# Substitutions in a minibinder against a STAS domain protein

The target was a STAS domain-containing protein from Pseudomonadota.

Target sequence: MIVLDGSTLRVTAPMVIANAKELLIAGQEKLAAGSGTLQVDLAAVTAVDSSALTVLFAWMRRLQAQGRSLSIVAPPASLLSLAELYGISDLLPLA

Starting minibinder: STPRERLNRRLARAAHRDGIRILEKNGDLELVYSLFEKVAGKLGGAAEEIRRALMSDSPDQVERVLAALRRNLQ

The two are predicted to dock like this:
Amino acid sequence: MIVLDGSTLRVTAPMVIANAKELLIAGQEKLAAGSGTLQVDLAAVTAVDSSALTVLFAWMRRLQAQGRSLSIVAPPASLLSLAELYGISDLLPLA
Amino acid sequence: STPRERLNRRLARAAHRDGIRILEKNGDLELVYSLFEKVAGKLGGAAEEIRRALMSDSPDQVERVLAALRRNLQ
Repeated sequence: MIVLDGSTLRVTAPMVIANAKELLIAGQEKLAAGSGTLQVDLAAVTAVDSSALTVLFAWMRRLQAQGRSLSIVAPPASLLSLAELYGISDLLPLA
Repeated sequence: STPRERLNRRLARAAHRDGIRILEKNGDLELVYSLFEKVAGKLGGAAEEIRRALMSDSPDQVERVLAALRRNLQ
């Protein structure tokens, strides 16, 4: 569901509430490796709900504790629409 | 009310609803904490009860946070 390739974390599973805890845990295992900005690549993500935002925020929080940052690559349009609906587009760290 | 106040109330309602969904489905406080930490600046006092519950050191923290979310959602 998640592959770390250098500084890029590719998500290969839906980012929905049913997966949110598994995604959080799997991502956090991968976050222990690397340095600098983590690129989170969502090109393979075909389904999101609002829990996707919470997982991304949790990963951002964990990276910030390491002095690192997160950048989102290829966000699905539905993720951007959810952020806009919530008025939080400015909180998403887009590449 | 102003347009900004209406937007903030809409965000607050959405955040509380999402927190409820998360806790009912996963019981995971970290996801709720991360959401509210990020949106706290936009929610101001509307999120204060939830933030206090998230900072509590209590064995029934999940139930306390869930109850706070429900009270603030109406």

All structures and changes in binding described here were predicted by computation, and none was measured in the lab.

## Contacts along the binder's first two helices

Trial 1 combined K25I in the binder's helix 1 with K38V and K42H in helix 2, and predicted affinity decreased from that of the starting design. K25 had rested against target I17, and K38 against target F57 and M60. K42 had lain beside target I88 and L91 while forming a salt bridge with D90. Lysine offers a long, greasy stem as well as a charge, and the replacements may have lacked the reach. The variant could not be placed reliably on the target, and the starting design remained the running best.

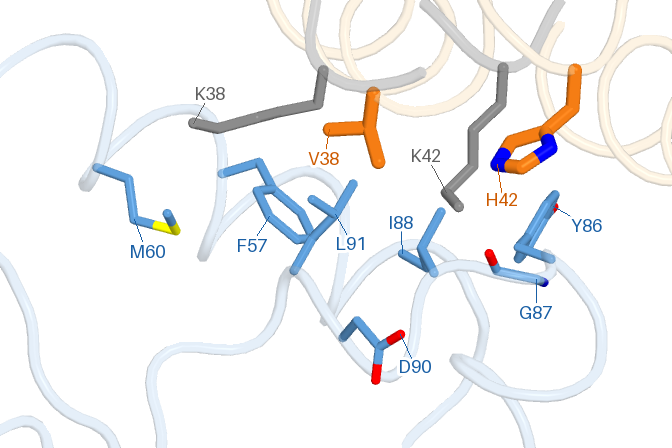
Binder K42H and K38V near target F57, M60, I88, D90 and L91, with old side chains in gray, new ones in orange and target residues in blue. Throughout, dashed lines are the polar contacts of just the one model drawn; a bond that most other predictions lack is treated as absent in the text.

Trial 2 made the single substitution R21L in helix 1, and the modelled interaction got weaker. The arginine had formed a salt bridge with target D49 and a hydrogen bond to target S50. Leucine can do neither, which plausibly accounts for the loss, although its own position was uncertain.

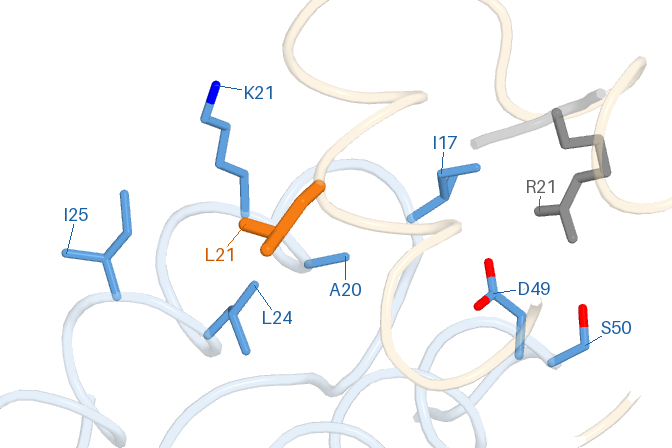
Binder R21L, overlaid on the earlier design's pose, with target I17, D49 and S50.

Trial 3, A14V in helix 1, was expected to hurt a great deal. The alanine had sat against the ring of target Y86. Valine branches right next to the backbone, which suits a helix less well and may have been awkward beside that ring, but no dependable pose emerged to confirm this.

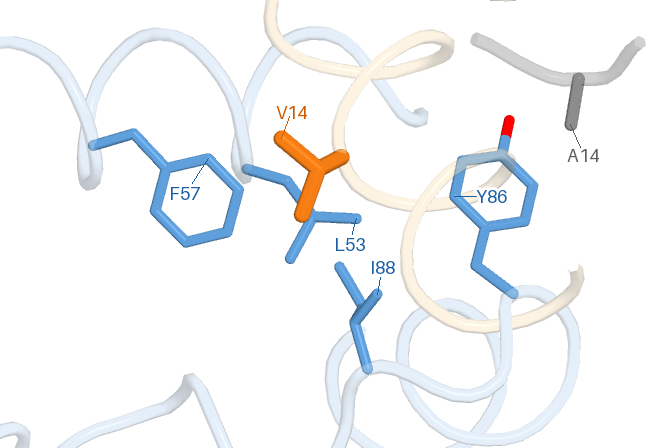
Binder A14V on the earlier design's pose, beside target L53, F57, Y86 and I88.

In trial 4, R21M and K25L in helix 1 came with Y33Q in helix 2, and predicted affinity fell sharply. The old residues had linked binder R21 to target D49 and S50, binder K25 to target I17, and binder Y33 to target R61. Removing the charge at position 21 may have mattered again, but the binding mode was unresolved and the loss cannot be divided among the substitutions.

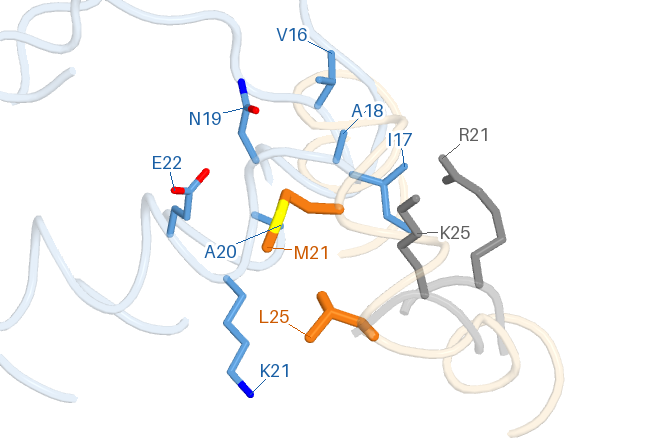
Binder R21M and K25L, superimposed on the earlier design's pose, along target V16 to E22.

Trial 5 introduced L35M in helix 2, giving what was expected to be a much weaker binder. The leucine had nestled against target T54 and F57. Methionine is also hydrophobic, but it is unbranched and more flexible, so this patch may depend on leucine's shape. Where the methionine would sit remained unclear.

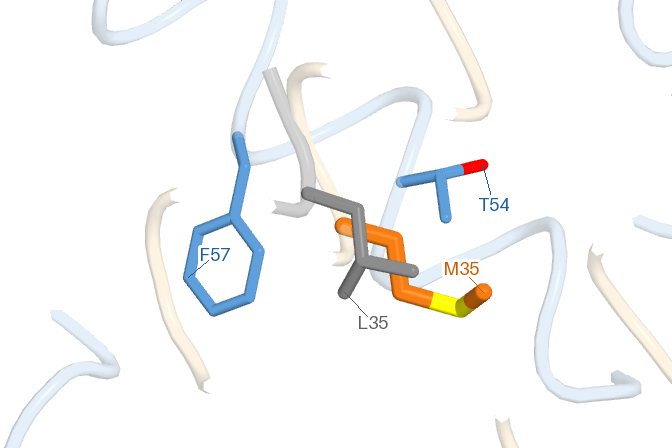
Binder L35M with target T54 and F57.

Trial 6 brought together D18W and I22L in helix 1 and S34V in helix 2. The modelled interaction became far weaker, with no trustworthy arrangement of the complex. D18 had hydrogen-bonded to target S50 and Y86, I22 had touched target T54, and S34 had fitted against target F57 and A58. Tryptophan cannot accept hydrogen bonds as aspartate does, and valine may have crowded the serine's space, though neither was tested alone.

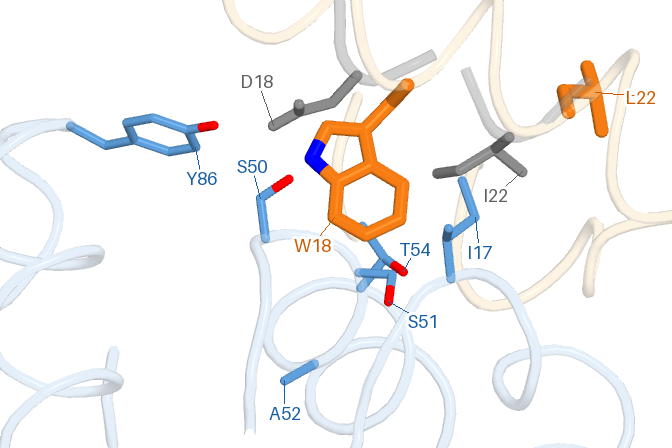
Binder D18W and I22L, laid over the earlier design's pose, near target I17, S50, T54 and Y86.

With A14E and I22T in helix 1 and E30N in helix 2, trial 7 produced a large decrease in predicted affinity. E30 had lain against target L24, hydrogen-bonded to target Q28 and paired with the charge of target R62. Asparagine is shorter and neutral, so it would give up that salt bridge. The other substitutions put more polar groups where the binder had met target Y86 and T54. Any of these could have contributed, and the new contacts could not be determined.

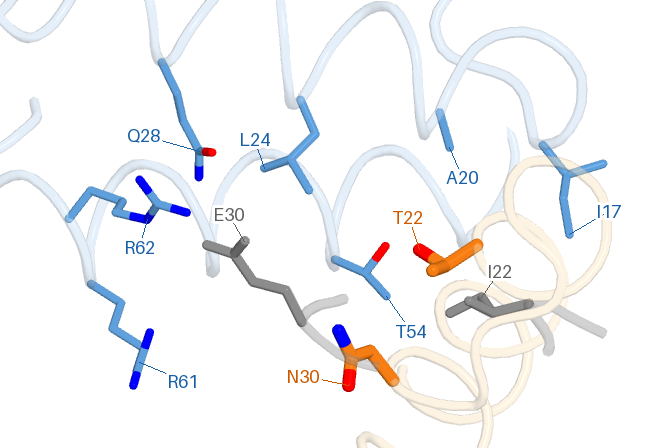
Binder E30N and I22T on the earlier design's pose, with target L24, Q28, T54 and R62.

## The connecting loop and helix 2

Trial 8 placed D28S in the loop between the binder's first two helices, and it was expected to hurt badly. The aspartate had only grazed target K21 and L24, and the variant had no well-defined placement, so the contacts do not explain a loss this large.

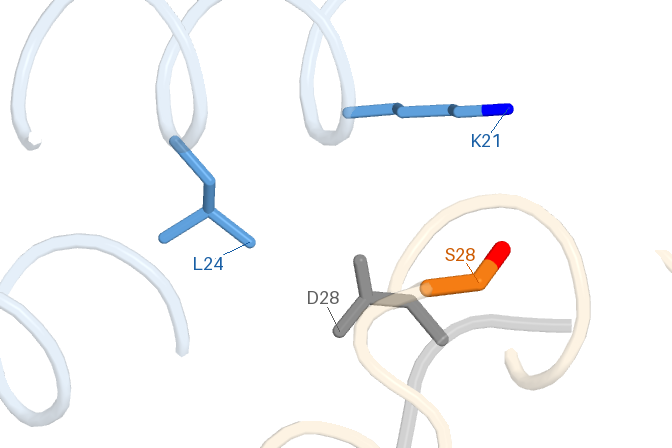
Binder D28S beside target K21 and L24.

Trial 9 shortened a helix 2 side chain with V39A, and predicted affinity dropped steeply. The valine had made only glancing contact with target I88 and L91, seemingly too little to account for the result. It may have helped support the binder's own fold, but the variant complex was too uncertain to tell.

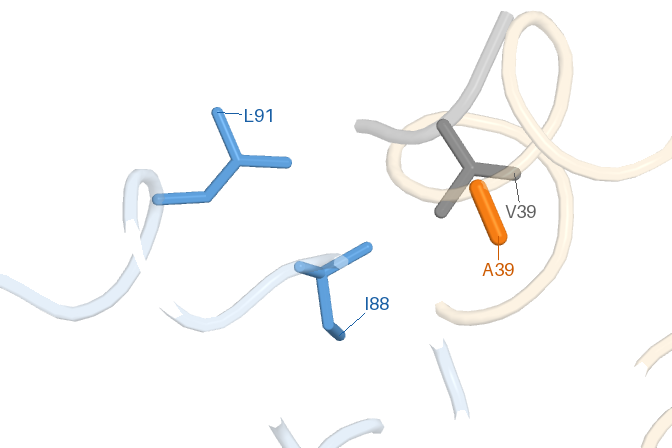
Binder V39A with target I88 and L91.

Trial 10 combined K38A in helix 2, L54F in helix 3 and N72F in helix 4, and the modelled interaction weakened. Of these binder residues, only K38 had touched the target consistently, at F57 and M60. Alanine would cover less of that hydrophobic surface, but the new phenylalanines could also have disturbed the binder's fold. No reliable pose distinguished these possibilities.

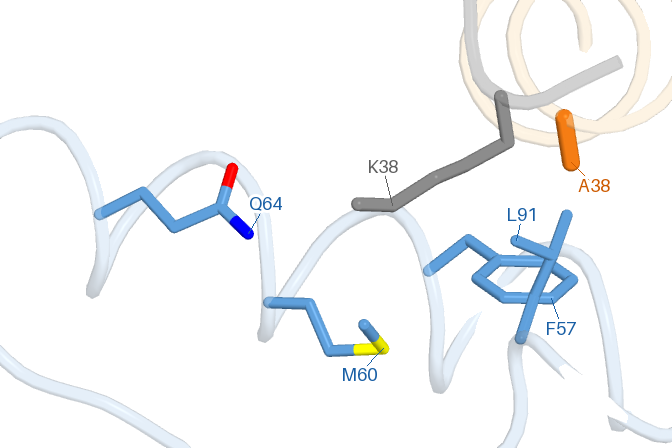
Binder K38A near target F57, M60, Q64 and L91.

The Y33T variant of trial 11, also in helix 2, was expected to be a far weaker binder. The tyrosine had leaned on target R61, and aromatic rings are good partners for arginine's flat, charged end. Threonine probably offered too little surface to replace it, though its placement was unresolved.

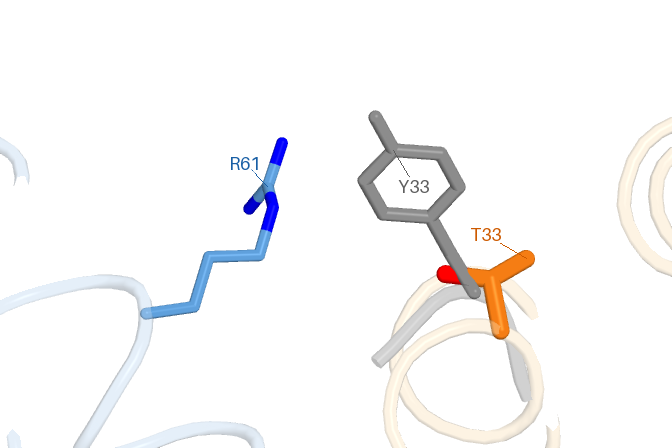
Binder Y33T, overlaid on the earlier design's pose, next to target R61.

## Helix 1 opposite target S50 and Y86

Trial 12 tested D18Y in helix 1, and predicted affinity decreased greatly. The compact aspartate had linked the hydroxyls of target S50 and Y86. As with tryptophan in trial 6, an aromatic residue here came with no convincing pose. This time the substitution stood alone, suggesting that the site favors a small hydrogen-bond acceptor over a ring.

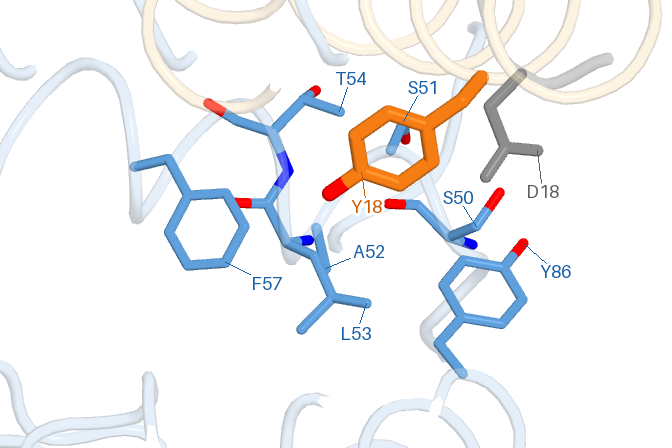
Binder D18Y on the earlier design's pose, among target S50, T54, F57 and Y86.

One turn along the helix, trial 13 made R21Y, and the modelled interaction got much weaker. Like leucine and methionine, tyrosine cannot reproduce the salt bridge to target D49. Its rigid ring may also have been hard to accommodate, although the complex was too poorly defined to show that. The starting design was still the running best.

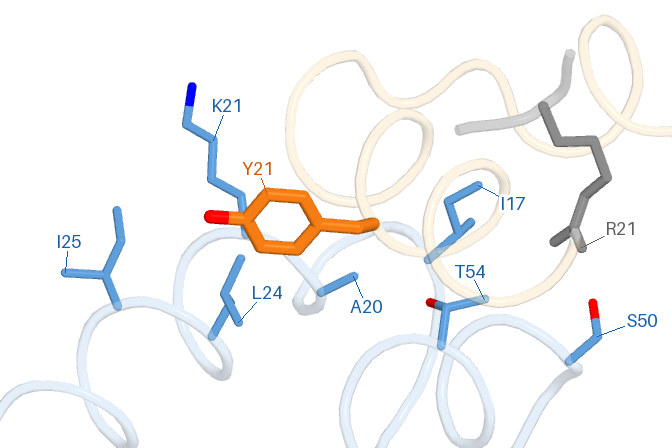
Binder R21Y, superimposed on the earlier design's pose, with target I17, A20, S50 and T54.

Trial 14 combined A14R, A15F and K25A, all in helix 1, and predicted affinity increased greatly. Where A14 had touched only target Y86, R14 extended along both L85 and Y86. A15 had made no consistent contact, whereas F15 also settled against target Y86, and each new residue formed a backbone hydrogen bond with that tyrosine. A25 kept only a trace of the lysine's contact with target I17.

Nearby, binder I22 moved from target T54 to I17 and S51, and binder D18 gained packing against target S50. Binder L11 lost touch with target I88, and binder R21 lost its hydrogen bond to target S50. Fuller enclosure of target Y86 is a reasonable explanation for the gain, though no single substitution can take the credit. Position 14 evidently had room for a long side chain in this setting, so size alone is unlikely to explain trial 3. All three substitutions were carried forward in the new running best.

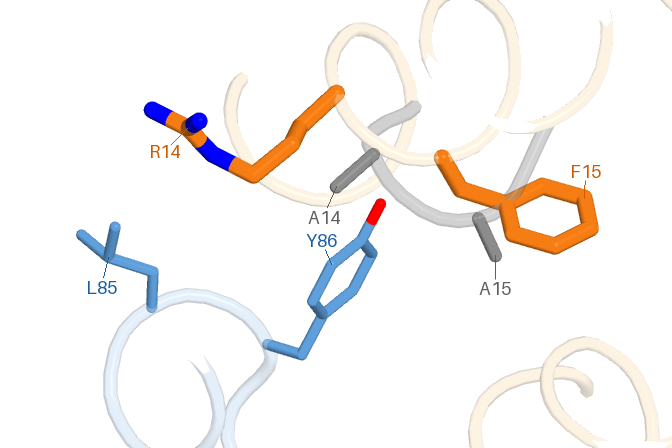
Binder A14R and A15F with target L85 and Y86.

## Acidic residues facing target R61 and R62

Trial 15 added D28S in the loop and E30R and E37D in helix 2, and the result was expected to be a much weaker binder. In the running best, E30 formed salt bridges with target R61 and R62, hydrogen-bonded to Q28 and lay against L24 and A58. An arginine there would probably be repelled. Binder D28 and E37 had only brushed the target, but D28S had already been costly alone in the starting design, so the charge reversal cannot take all the blame. The variant had no settled pose and was not kept.

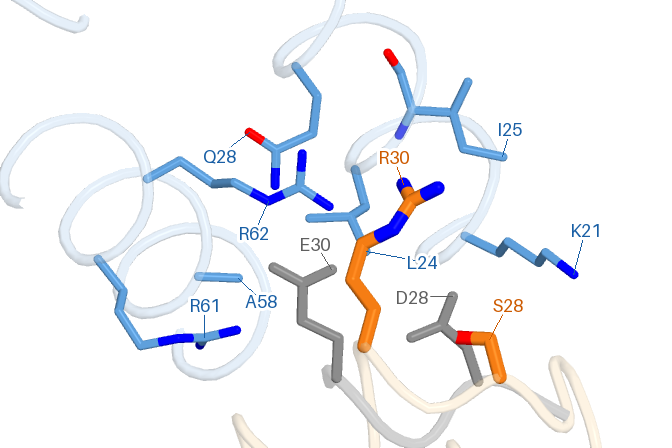
Binder E30R and D28S, laid over the earlier design's pose, near target K21, L24, Q28, R61 and R62.

## Hydrophobic residues around target Y86

Trial 16 made L11I in helix 1, and the modelled interaction got stronger. Isoleucine rested against target Y86 just as leucine had, while binder F15 lost its backbone hydrogen bond with that residue. These contacts do not explain the gain, although they suggest that this hydrogen bond was dispensable. L11I became part of the running best.

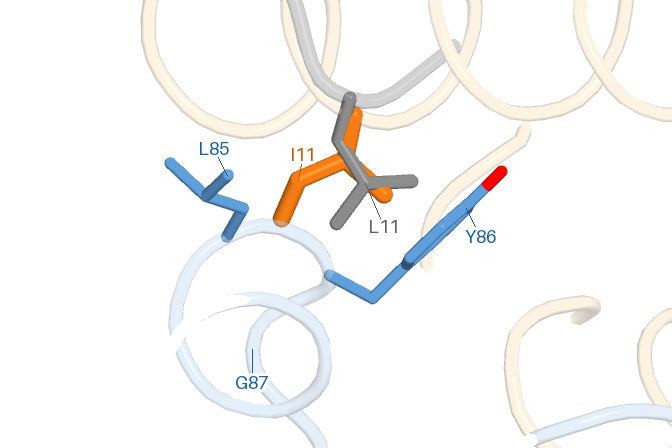
Binder L11I beside target L85, Y86 and G87.

Trial 17 applied V39A in helix 2 to this running best, and predicted affinity fell a long way. Here the valine had been in direct contact with target Y86, whereas alanine only skimmed target I88 and L91. Binder R14 also lost its backbone hydrogen bond with target Y86, and binder E30 came away from target L24 and A58. Trimming the valine may therefore have loosened the seating of both helices. V39 was retained.

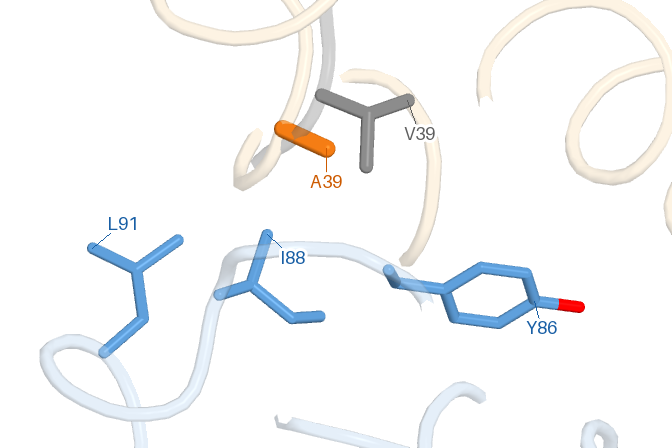
Binder V39A with target Y86, I88 and L91.

## The interface as a whole

The best design overall came from trial 16. It carried L11I, A14R, A15F and K25A, and was expected to be a much stronger binder than the starting design.

Final minibinder: STPRERLNRRIARRFHRDGIRILEANGDLELVYSLFEKVAGKLGGAAEEIRRALMSDSPDQVERVLAALRRNLQ

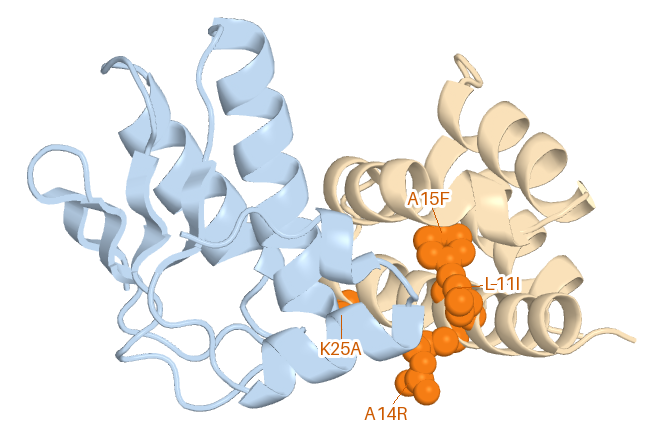
The whole final complex, with the target in pale blue, the binder in pale orange and the side chains that differ from the start as orange spheres.

The predictions favor a binder that surrounds target Y86 with aliphatic and aromatic surface, here supplied by I11, the long R14 and F15 from helix 1, and L35 and V39 from helix 2. Beside that cluster, they favor a small acceptor at binder position 18 for target S50 and Y86. Hydrophobic contact continues through binder I22 on target I17 and S51, binder L31 on target A20, L24, T54 and V55, and binder K38 on target F57, I88 and L91. The small binder S34 fits against target F57 and A58. Opposite target R61 and R62, the preferred design has glutamates at positions 30 and 37 and an aromatic ring at 33. Support for these choices varies, since binder L31 was never changed and several others changed only in combination.

The single substitutions predicted to hurt show most clearly what to avoid in the binder: valine at 14, tyrosine at 18, leucine or tyrosine at 21, serine at 28, threonine at 33, methionine at 35 and alanine at 39. The predictions also favor caution with residues that look peripheral. Binder D28 and V39 hardly met the target at the start, and R21 made no steady contact in the final complex, yet replacing any of them in the starting design lowered predicted affinity.